# Mutating a minibinder against L-rhamnose mutarotase

The target is L-rhamnose mutarotase from Bacillales.

Target sequence: MNATRQTMIRTAKLQPDKVDLYQKLHDGIPDINLKHMREAGIVSLRIFREGLTLFMIVETDSALEVSDRVVARELEERWHRLTGDCFAEFWTDANEIFNFSGT

Starting binder sequence: SQLERDLERLYELYDKALEALERGDEEEAKRWVRKLVRVLRRAIRRARREGEPPSALADLHSFLNPGSSVRLHWKIREVAREEQ

The predicted pose of the binder on its target:
């Protein structure tokens, strides 16, 4: 068992006229934002869409977080503003209600 | 504006929590995070009540994203779930 590794699942809803923009933003996500995610300890982040509903699965490992790093806070704020402006409903955590581990 | 004051306070609390985590003081970090979550929820409710634009809500909601520190994010998430 890896005590530093955790997974979260979140959902959000897009505004109907922002679906293409949201995709375009992620198609062109700047390298600096990817660097920030990696250095924060994000191992993987996947976003799925069905209709207007987004599903995010994020795997994190706190042991991989880089301490004492310089974060371009303004660029992080810009990214969150651009993507967040596309939402009708912001990210909320999904509760796990069933877990089967076959192996 | 009140939004600007709320954001300034949130960043202050965020930085204090992160500093405590960097020192390994988990209990101090949790105390700062509790305060952050309470201020954040109040700020979001106020912003919605006052009809602030989506971009203002996005700024506030960004504190719930895993952005700059997963250690701090998981603590924020833990506290937010405890206080529901």
């Amino acid at each position: 068992m890896n005590a530093t590794r955790q997974t979260m699942i979140r959902t959000a809803k897009l505004q109907p006229d922002k679906v293409d923009l949201y995709q375009k933003l992620h198609d062109g996500i700047p390298d600096i934002n990817l660097k920030h995610m990696r250095e924060a300890g994000i191992v993987s982040l996947r976003i799925f869409r069905e209709g207007l509903t987004l599903f995010m699965i994020v795997e994190t490992d706190s042991a991989l977080e880089v301490s004492d790093r310089v974060v371009a806070r303004e660029l992080e704020e810009r990214w969150h503003r651009l993507t967040g402006d596309c939402f009708a409903e912001f990210w909320t955590d999904a509760n796990e209600i069933f877990n089967f581990s076959g192996t | 504006s009140q939004l600007e004051r709320d954001l300034e306070r949130l960043y202050e609390l965020y930085d204090k929590a992160l500093e405590a985590l960097e020192r390994g003081d988990e209990e101090e970090a949790k105390r700062w995070v509790r305060k952050l979550v309470r201020v954040l929820r109040r700020a979001i409710r106020r912003a919605r009540r006052e009809g602030e634009p989506p971009s203002a809500l996005a700024d506030l909601h960004s504190f719930l994203n895993p952005g700059s520190s997963v250690r701090l994010h998981w603590k924020i998430r833990e506290v937010a779930r405890e206080e529901q």

Every structure here is a prediction, and every outcome is computed from a predicted interface rather than measured.

Design 1. E12R/H73F is computed to be favorable relative to the starting binder. Binder position 12, in helix 1, makes no lasting target contact as either residue. In helix 4, His73 rests against target Met8, while Phe73 reaches both Met8 and Arg10. A nonpolar ring plausibly suits the methionine and the arginine's hydrocarbon stem, although neither mutation is tested alone. Both are kept, and this design becomes the parent, the running best on which further mutations are made.

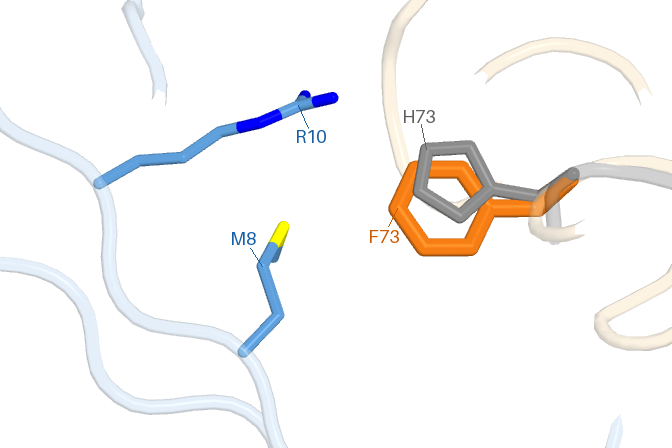
H73F beside target Met8 and Arg10, with the old side chain in gray, the new one in orange and target residues in blue. Dashes in these pictures mark polar contacts in a single prediction; some don't hold up in repeat predictions, and the text doesn't count them.

Design 2. D59L is computed to be favorable. Asp59, in binder helix 3, forms a salt bridge with target Arg81, whereas Leu59 lies against both Glu77 and Arg81 on a target helix. Long charged side chains also offer nonpolar surface, and covering it may be worth more here than the ion pair. Leu59 is carried forward.

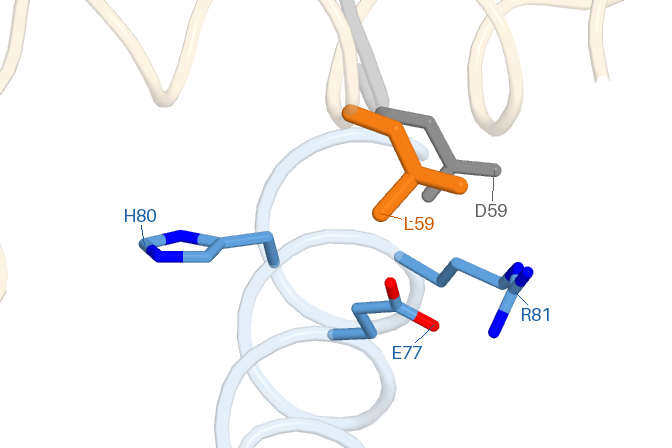
D59L with target Glu77, His80 and Arg81.

Design 3. The pair R71E/F73Y is computed to be unfavorable. Binder Arg71, in helix 4, packs against target Ser62 and forms a salt bridge with target Glu65. Glutamate keeps only the backbone hydrogen bond to Glu65 and brings like charges together. Binder Tyr73 gains a hydrogen bond to target Asp93 but leaves Arg10. Repulsion is a plausible cause, though the ring change could also contribute. The parent stays.

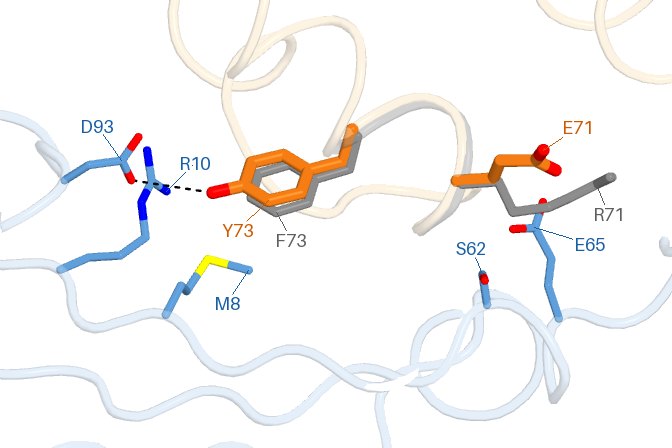
R71E/F73Y with target Met8, Arg10, Ser62, Glu65 and Asp93.

Design 4. With E22Y/V70T, the computed effect is neutral. In binder helix 1, Tyr22 removes a negative charge near target Asp68 and contacts target Glu65 and Ser67. In helix 4, Thr70 retains most of the packing of the similarly shaped valine and adds a hydrogen bond to the backbone of target Ala40. Losses elsewhere, including the salt bridge of binder Arg71, may offset these gains. Neither mutation is kept.

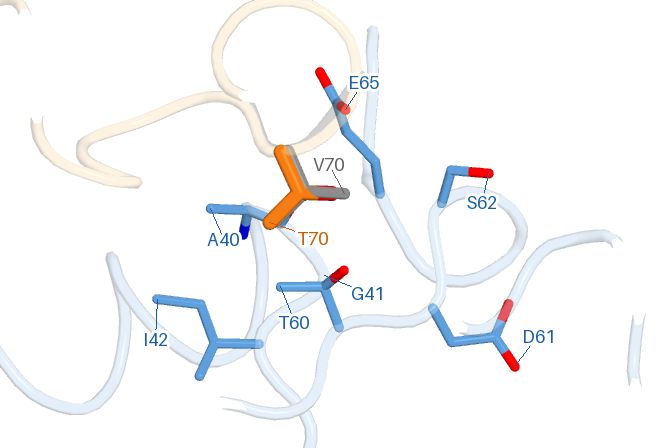
V70T among target Ala40, Gly41, Ile42, Thr60, Ser62 and Glu65.

Design 5. R48K/F73S is computed to be strongly unfavorable. Arg48, in binder helix 2, only grazes target Phe90, and lysine makes no stable contact. Binder Ser73 loses the ring's packing against target Met8 and Arg10, and the whole binder shifts. Removing the ring seems the likelier cause, but the paired mutations leave this unproven. Both are discarded.

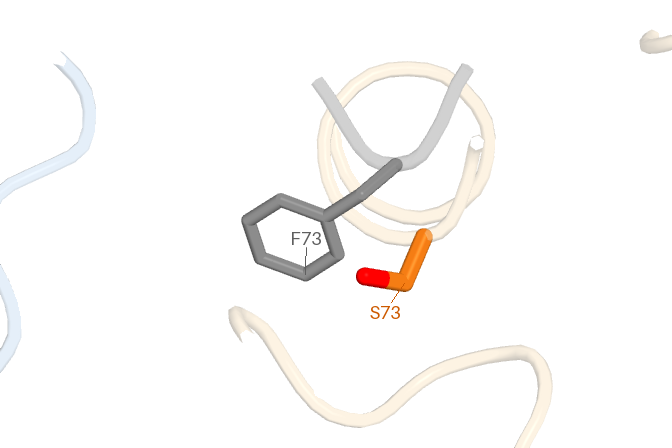
F73S with the old binder laid onto the new pose, where no target residue is near enough to draw.

Design 6. Together, L59D/S69D are computed to be strongly unfavorable. Binder position 59 gives up leucine's packing for its original salt bridge. In the loop between binder helices 3 and 4, Ser69 hydrogen bonds to target Glu65; aspartate instead puts a like charge there while pairing with target Arg69. Binder Val70 also loses its backbone hydrogen bond to target Ala40. Undoing design 2 probably explains part of the decline, and the parent is retained.

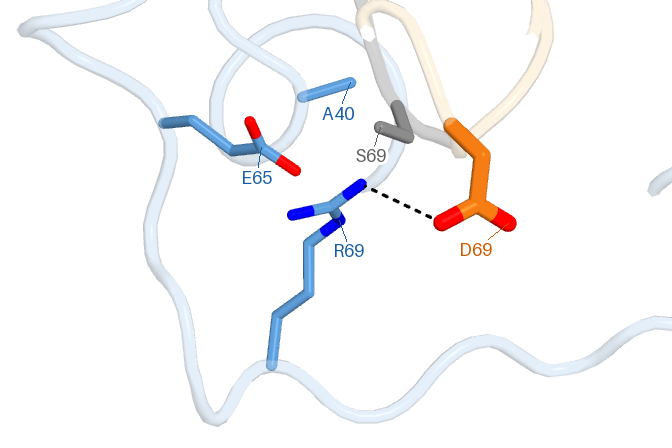
S69D with target Ala40, Glu65 and Arg69.

Design 7. N65E is computed to be neutral. As asparagine or glutamate, this binder loop residue only brushes target Arg10, His80 and Trp91. The new acid forms no steady salt bridge with the arginine, which may be why the added charge matters so little. The parent keeps Asn65.

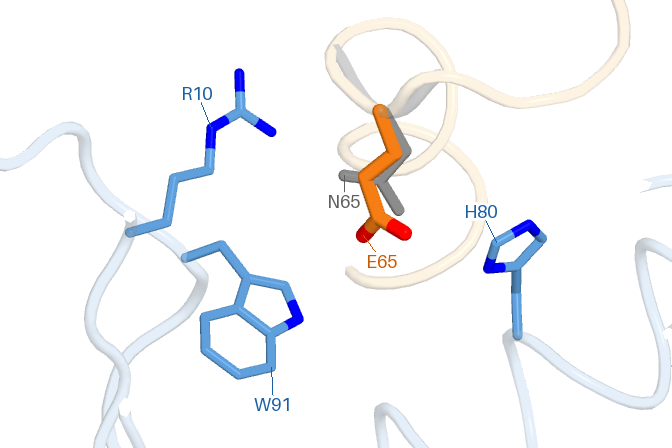
N65E near target Arg10, His80 and Trp91.

Design 8. The single mutation V70I is computed to be unfavorable. Binder Val70 nestles among target Ala40, Gly41, Ile42, Thr60 and Ser62. Isoleucine preserves the backbone hydrogen bonds to target Ala40 and Glu65 but, despite its extra carbon, loses contact with Ile42. Since threonine is tolerated in design 4, the site appears to be particular about size and shape. Val70 stays.

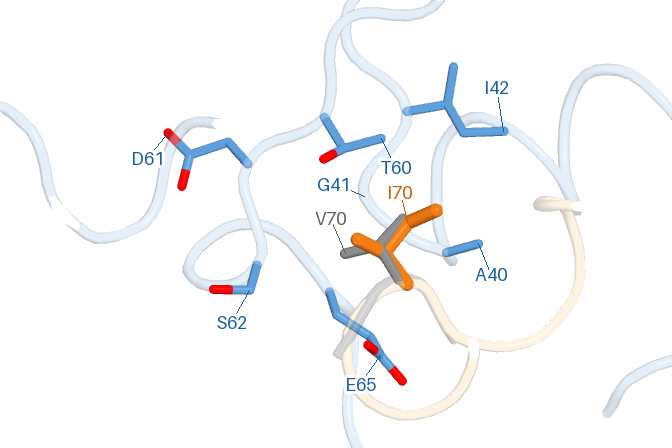
V70I among target Ala40, Gly41, Ile42, Thr60, Ser62 and Glu65.

Design 9. S62A/N65E is computed to be favorable. Ala62, in binder helix 3, sits against target His80 just as serine does, and binder Glu65 still only skims target Arg10, His80 and Trp91. Binder Ser55 gains contact with target Asp85. Because N65E alone is neutral, the gain points to S62A, at least in this combination. The contacts explain little, though alanine's preference for helices may help. Both mutations enter the parent.

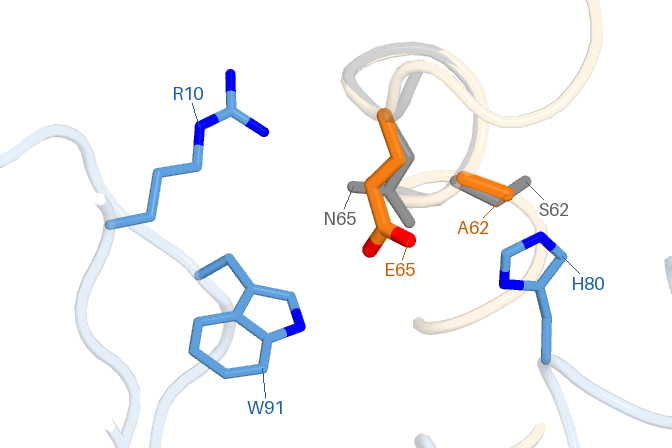
S62A/N65E with target Arg10, His80 and Trp91.

Design 10. For E65M, the computed result is neutral. Methionine turns the binder loop's glancing contact into packing against target Met56, His80 and Trp91. More contact does not automatically improve predicted binding; here, ordering a flexible side chain might cancel the benefit. The binder retains Glu65.

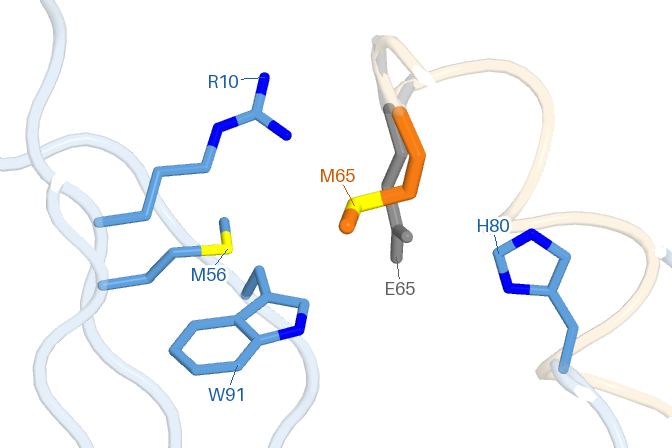
E65M with target Arg10, Met56, His80 and Trp91.

Design 11. L59M/F73W is computed to be unfavorable. Binder Met59 touches target Glu77 and Arg81, as leucine does. Binder Trp73 keeps target Met8 and Arg10 and extends to Val58 and Thr60, while binder Arg81 loses its salt bridge to target Asp93. The larger ring may disturb the seating of helix 4, or methionine may fit less well than leucine. The two effects cannot be separated, and neither mutation is adopted.

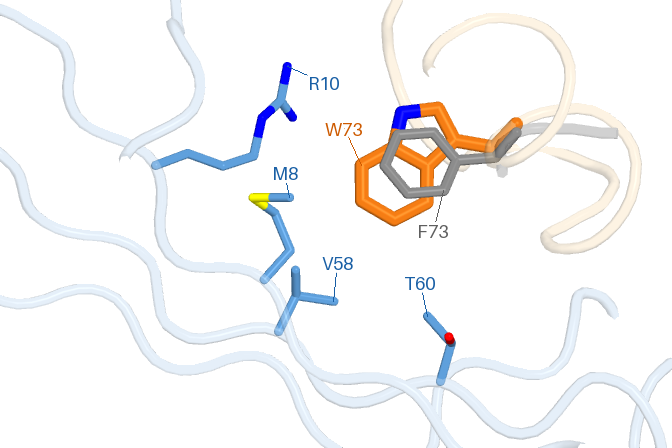
F73W with target Met8, Arg10, Val58 and Thr60.

Design 12. W74H is computed to make little difference. In binder helix 4, Trp74 lies along target Gln6, Thr7 and Met8 and hydrogen bonds to target Thr60. Histidine keeps all of these except the Thr7 contact, suggesting that a smaller ring with a hydrogen-bonding nitrogen can do much the same job. Trp74 remains in the parent.

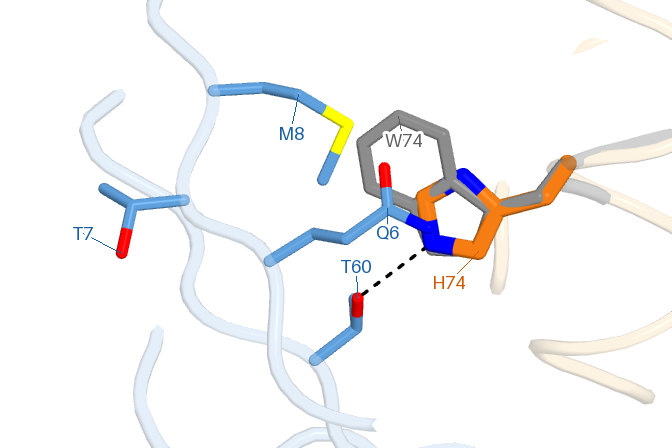
W74H with target Gln6, Thr7, Met8 and Thr60.

Design 13. The combination S68R/R81K is computed to be neutral. In the binder loop, Arg68 preserves the backbone hydrogen bond to target Arg69 and adds a salt bridge to target Glu76. In binder helix 4, Lys81 gives up arginine's salt bridge to target Asp93 and its hydrogen bond to Asn95. The gain and loss may cancel, or both may be minor. The parent is unchanged.

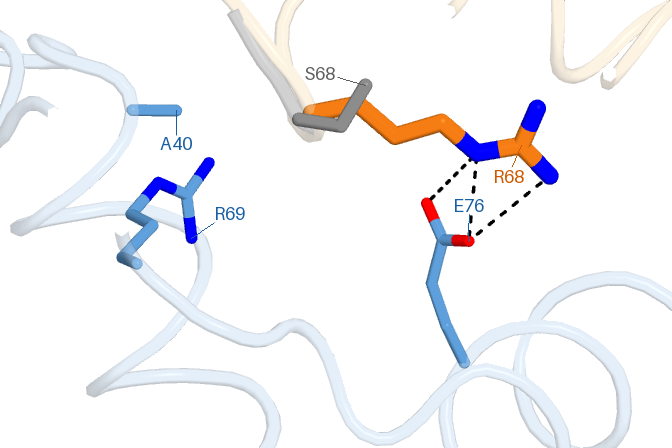
S68R with target Ala40, Arg69 and Glu76.

Design 14. On its own, S69D is computed to be unfavorable. As in design 6, binder Asp69 trades a hydrogen bond with target Glu65 for a like-charge approach and a salt bridge with target Arg69. Binder Pro66 leaves target Ile42, and binder Val70 loses its backbone bond to target Ala40. The new ion pair apparently cannot repay these losses. The decline is smaller than in design 6, consistent with a benefit from Leu59. Ser69 stays.

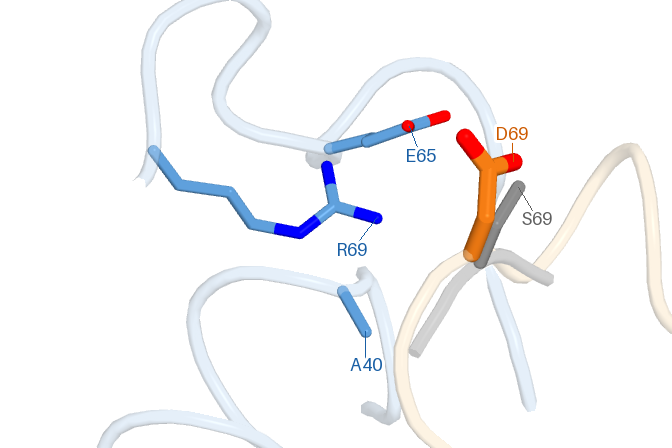
S69D beside target Ala40, Glu65 and Arg69.

Design 15. S69K is computed to be strongly unfavorable. Lysine might seem a natural partner for target Glu65, which hydrogen bonds to binder Ser69 in the parent, yet the binder can no longer be placed reliably on the target. There are therefore no trustworthy new contacts to interpret. With both charges faring poorly, repulsion alone is unlikely to explain this position. The mutation is dropped.

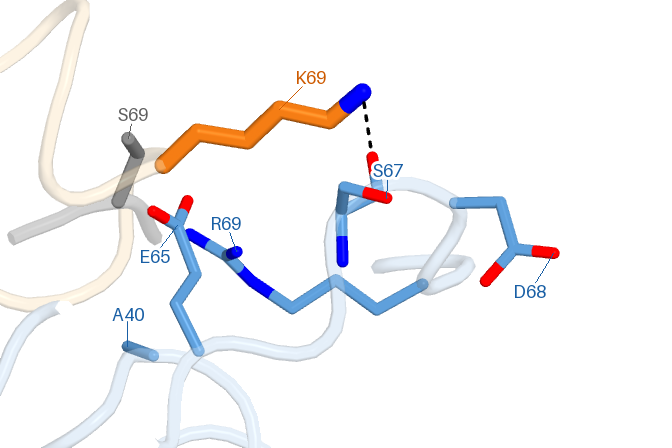
S69K with target Ala40, Glu65, Ser67, Asp68 and Arg69.

Design 16. S55N/G67H comes out neutral in the computation. Asn55, in binder helix 3, keeps serine's contacts with target Arg81 and Asp85. In the binder loop, Gly67 scarcely meets the target, whereas histidine packs against its Met37 and His80. Meanwhile, binder Leu59, Phe73 and Trp74 each lose some packing, which may balance the gain. Neither mutation is carried forward.

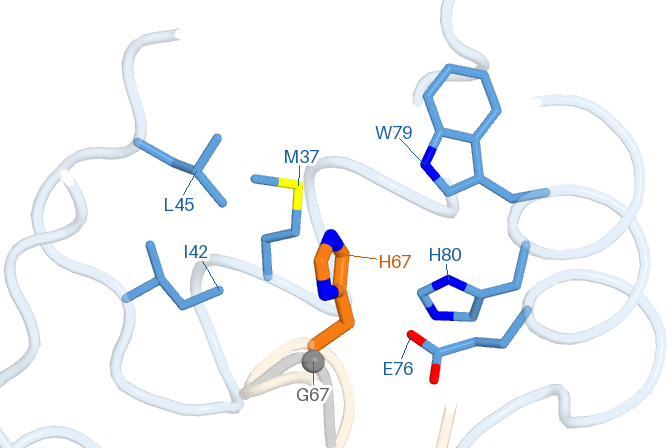
G67H with target Met37, Ile42, Leu45, Glu76, Trp79 and His80.

Design 17. S69E is computed to be strongly unfavorable. Like aspartate, binder Glu69 pairs with target Arg69 but replaces the hydrogen bond to target Glu65 with a like-charge approach. Binder Pro66 again leaves target Ile42, and the backbone bond between binder Val70 and target Ala40 disappears. Taken together, the replacements suggest that this loop position needs a small, uncharged side chain. The parent stands.

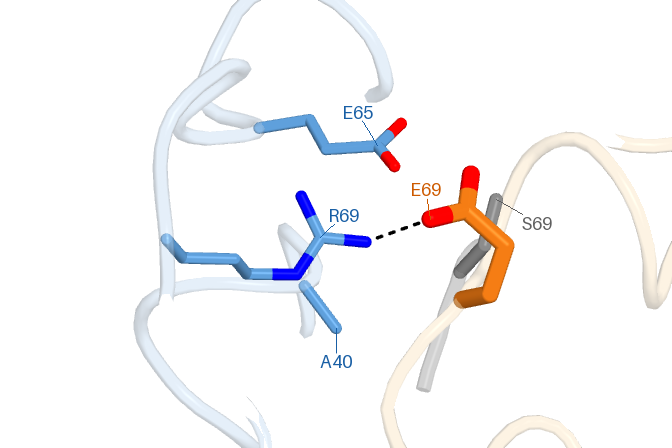
S69E with target Ala40, Glu65 and Arg69.

The best overall is design 9, which carries E12R/D59L/S62A/N65E/H73F. Its predicted binding is far more favorable than that of the starting binder, and its interface is modelled with confidence.

Final binder sequence: SQLERDLERLYRLYDKALEALERGDEEEAKRWVRKLVRVLRRAIRRARREGEPPSALALLHAFLEPGSSVRLFWKIREVAREEQ

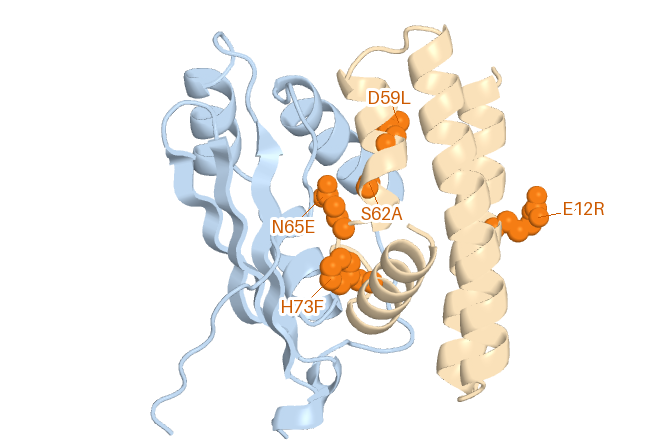
The whole final complex, with the target in pale blue, the binder in pale orange and side chains that differ from the start as orange spheres.

Against this target, the predictions favor a close fit where the binder's loop enters helix 4. They prefer a small, neutral hydrogen-bonding serine at 69 facing target Glu65, and a valine-sized residue at 70 whose backbone pairs with target Ala40. Binder Arg71 complements target Glu65, and Phe73 covers target Met8 and Arg10, although those preferences rest on paired mutations. At binder position 74, either tryptophan or histidine supplies a ring that hydrogen bonds to target Thr60.

Along binder helix 3, the predictions favor nonpolar side chains: leucine at 59 against target Glu77 and Arg81, and alanine at 62 against target His80. Binder Leu57, Ala58 and His61 pack around target Phe90, and binder Tyr11 and Asp15 engage target Arg73, but none of these is varied. Binder position 65 tolerates asparagine, glutamate or methionine, and Arg12 has no demonstrated role.

The predictions argue most clearly against a charged residue at binder position 69, and also against isoleucine at 70 and aspartate at 59. Less certainly, they disfavor an acid at 71 and serine, tyrosine or tryptophan at 73. Extra packing or a new salt bridge often brings no predicted gain, especially when existing contacts are lost in exchange.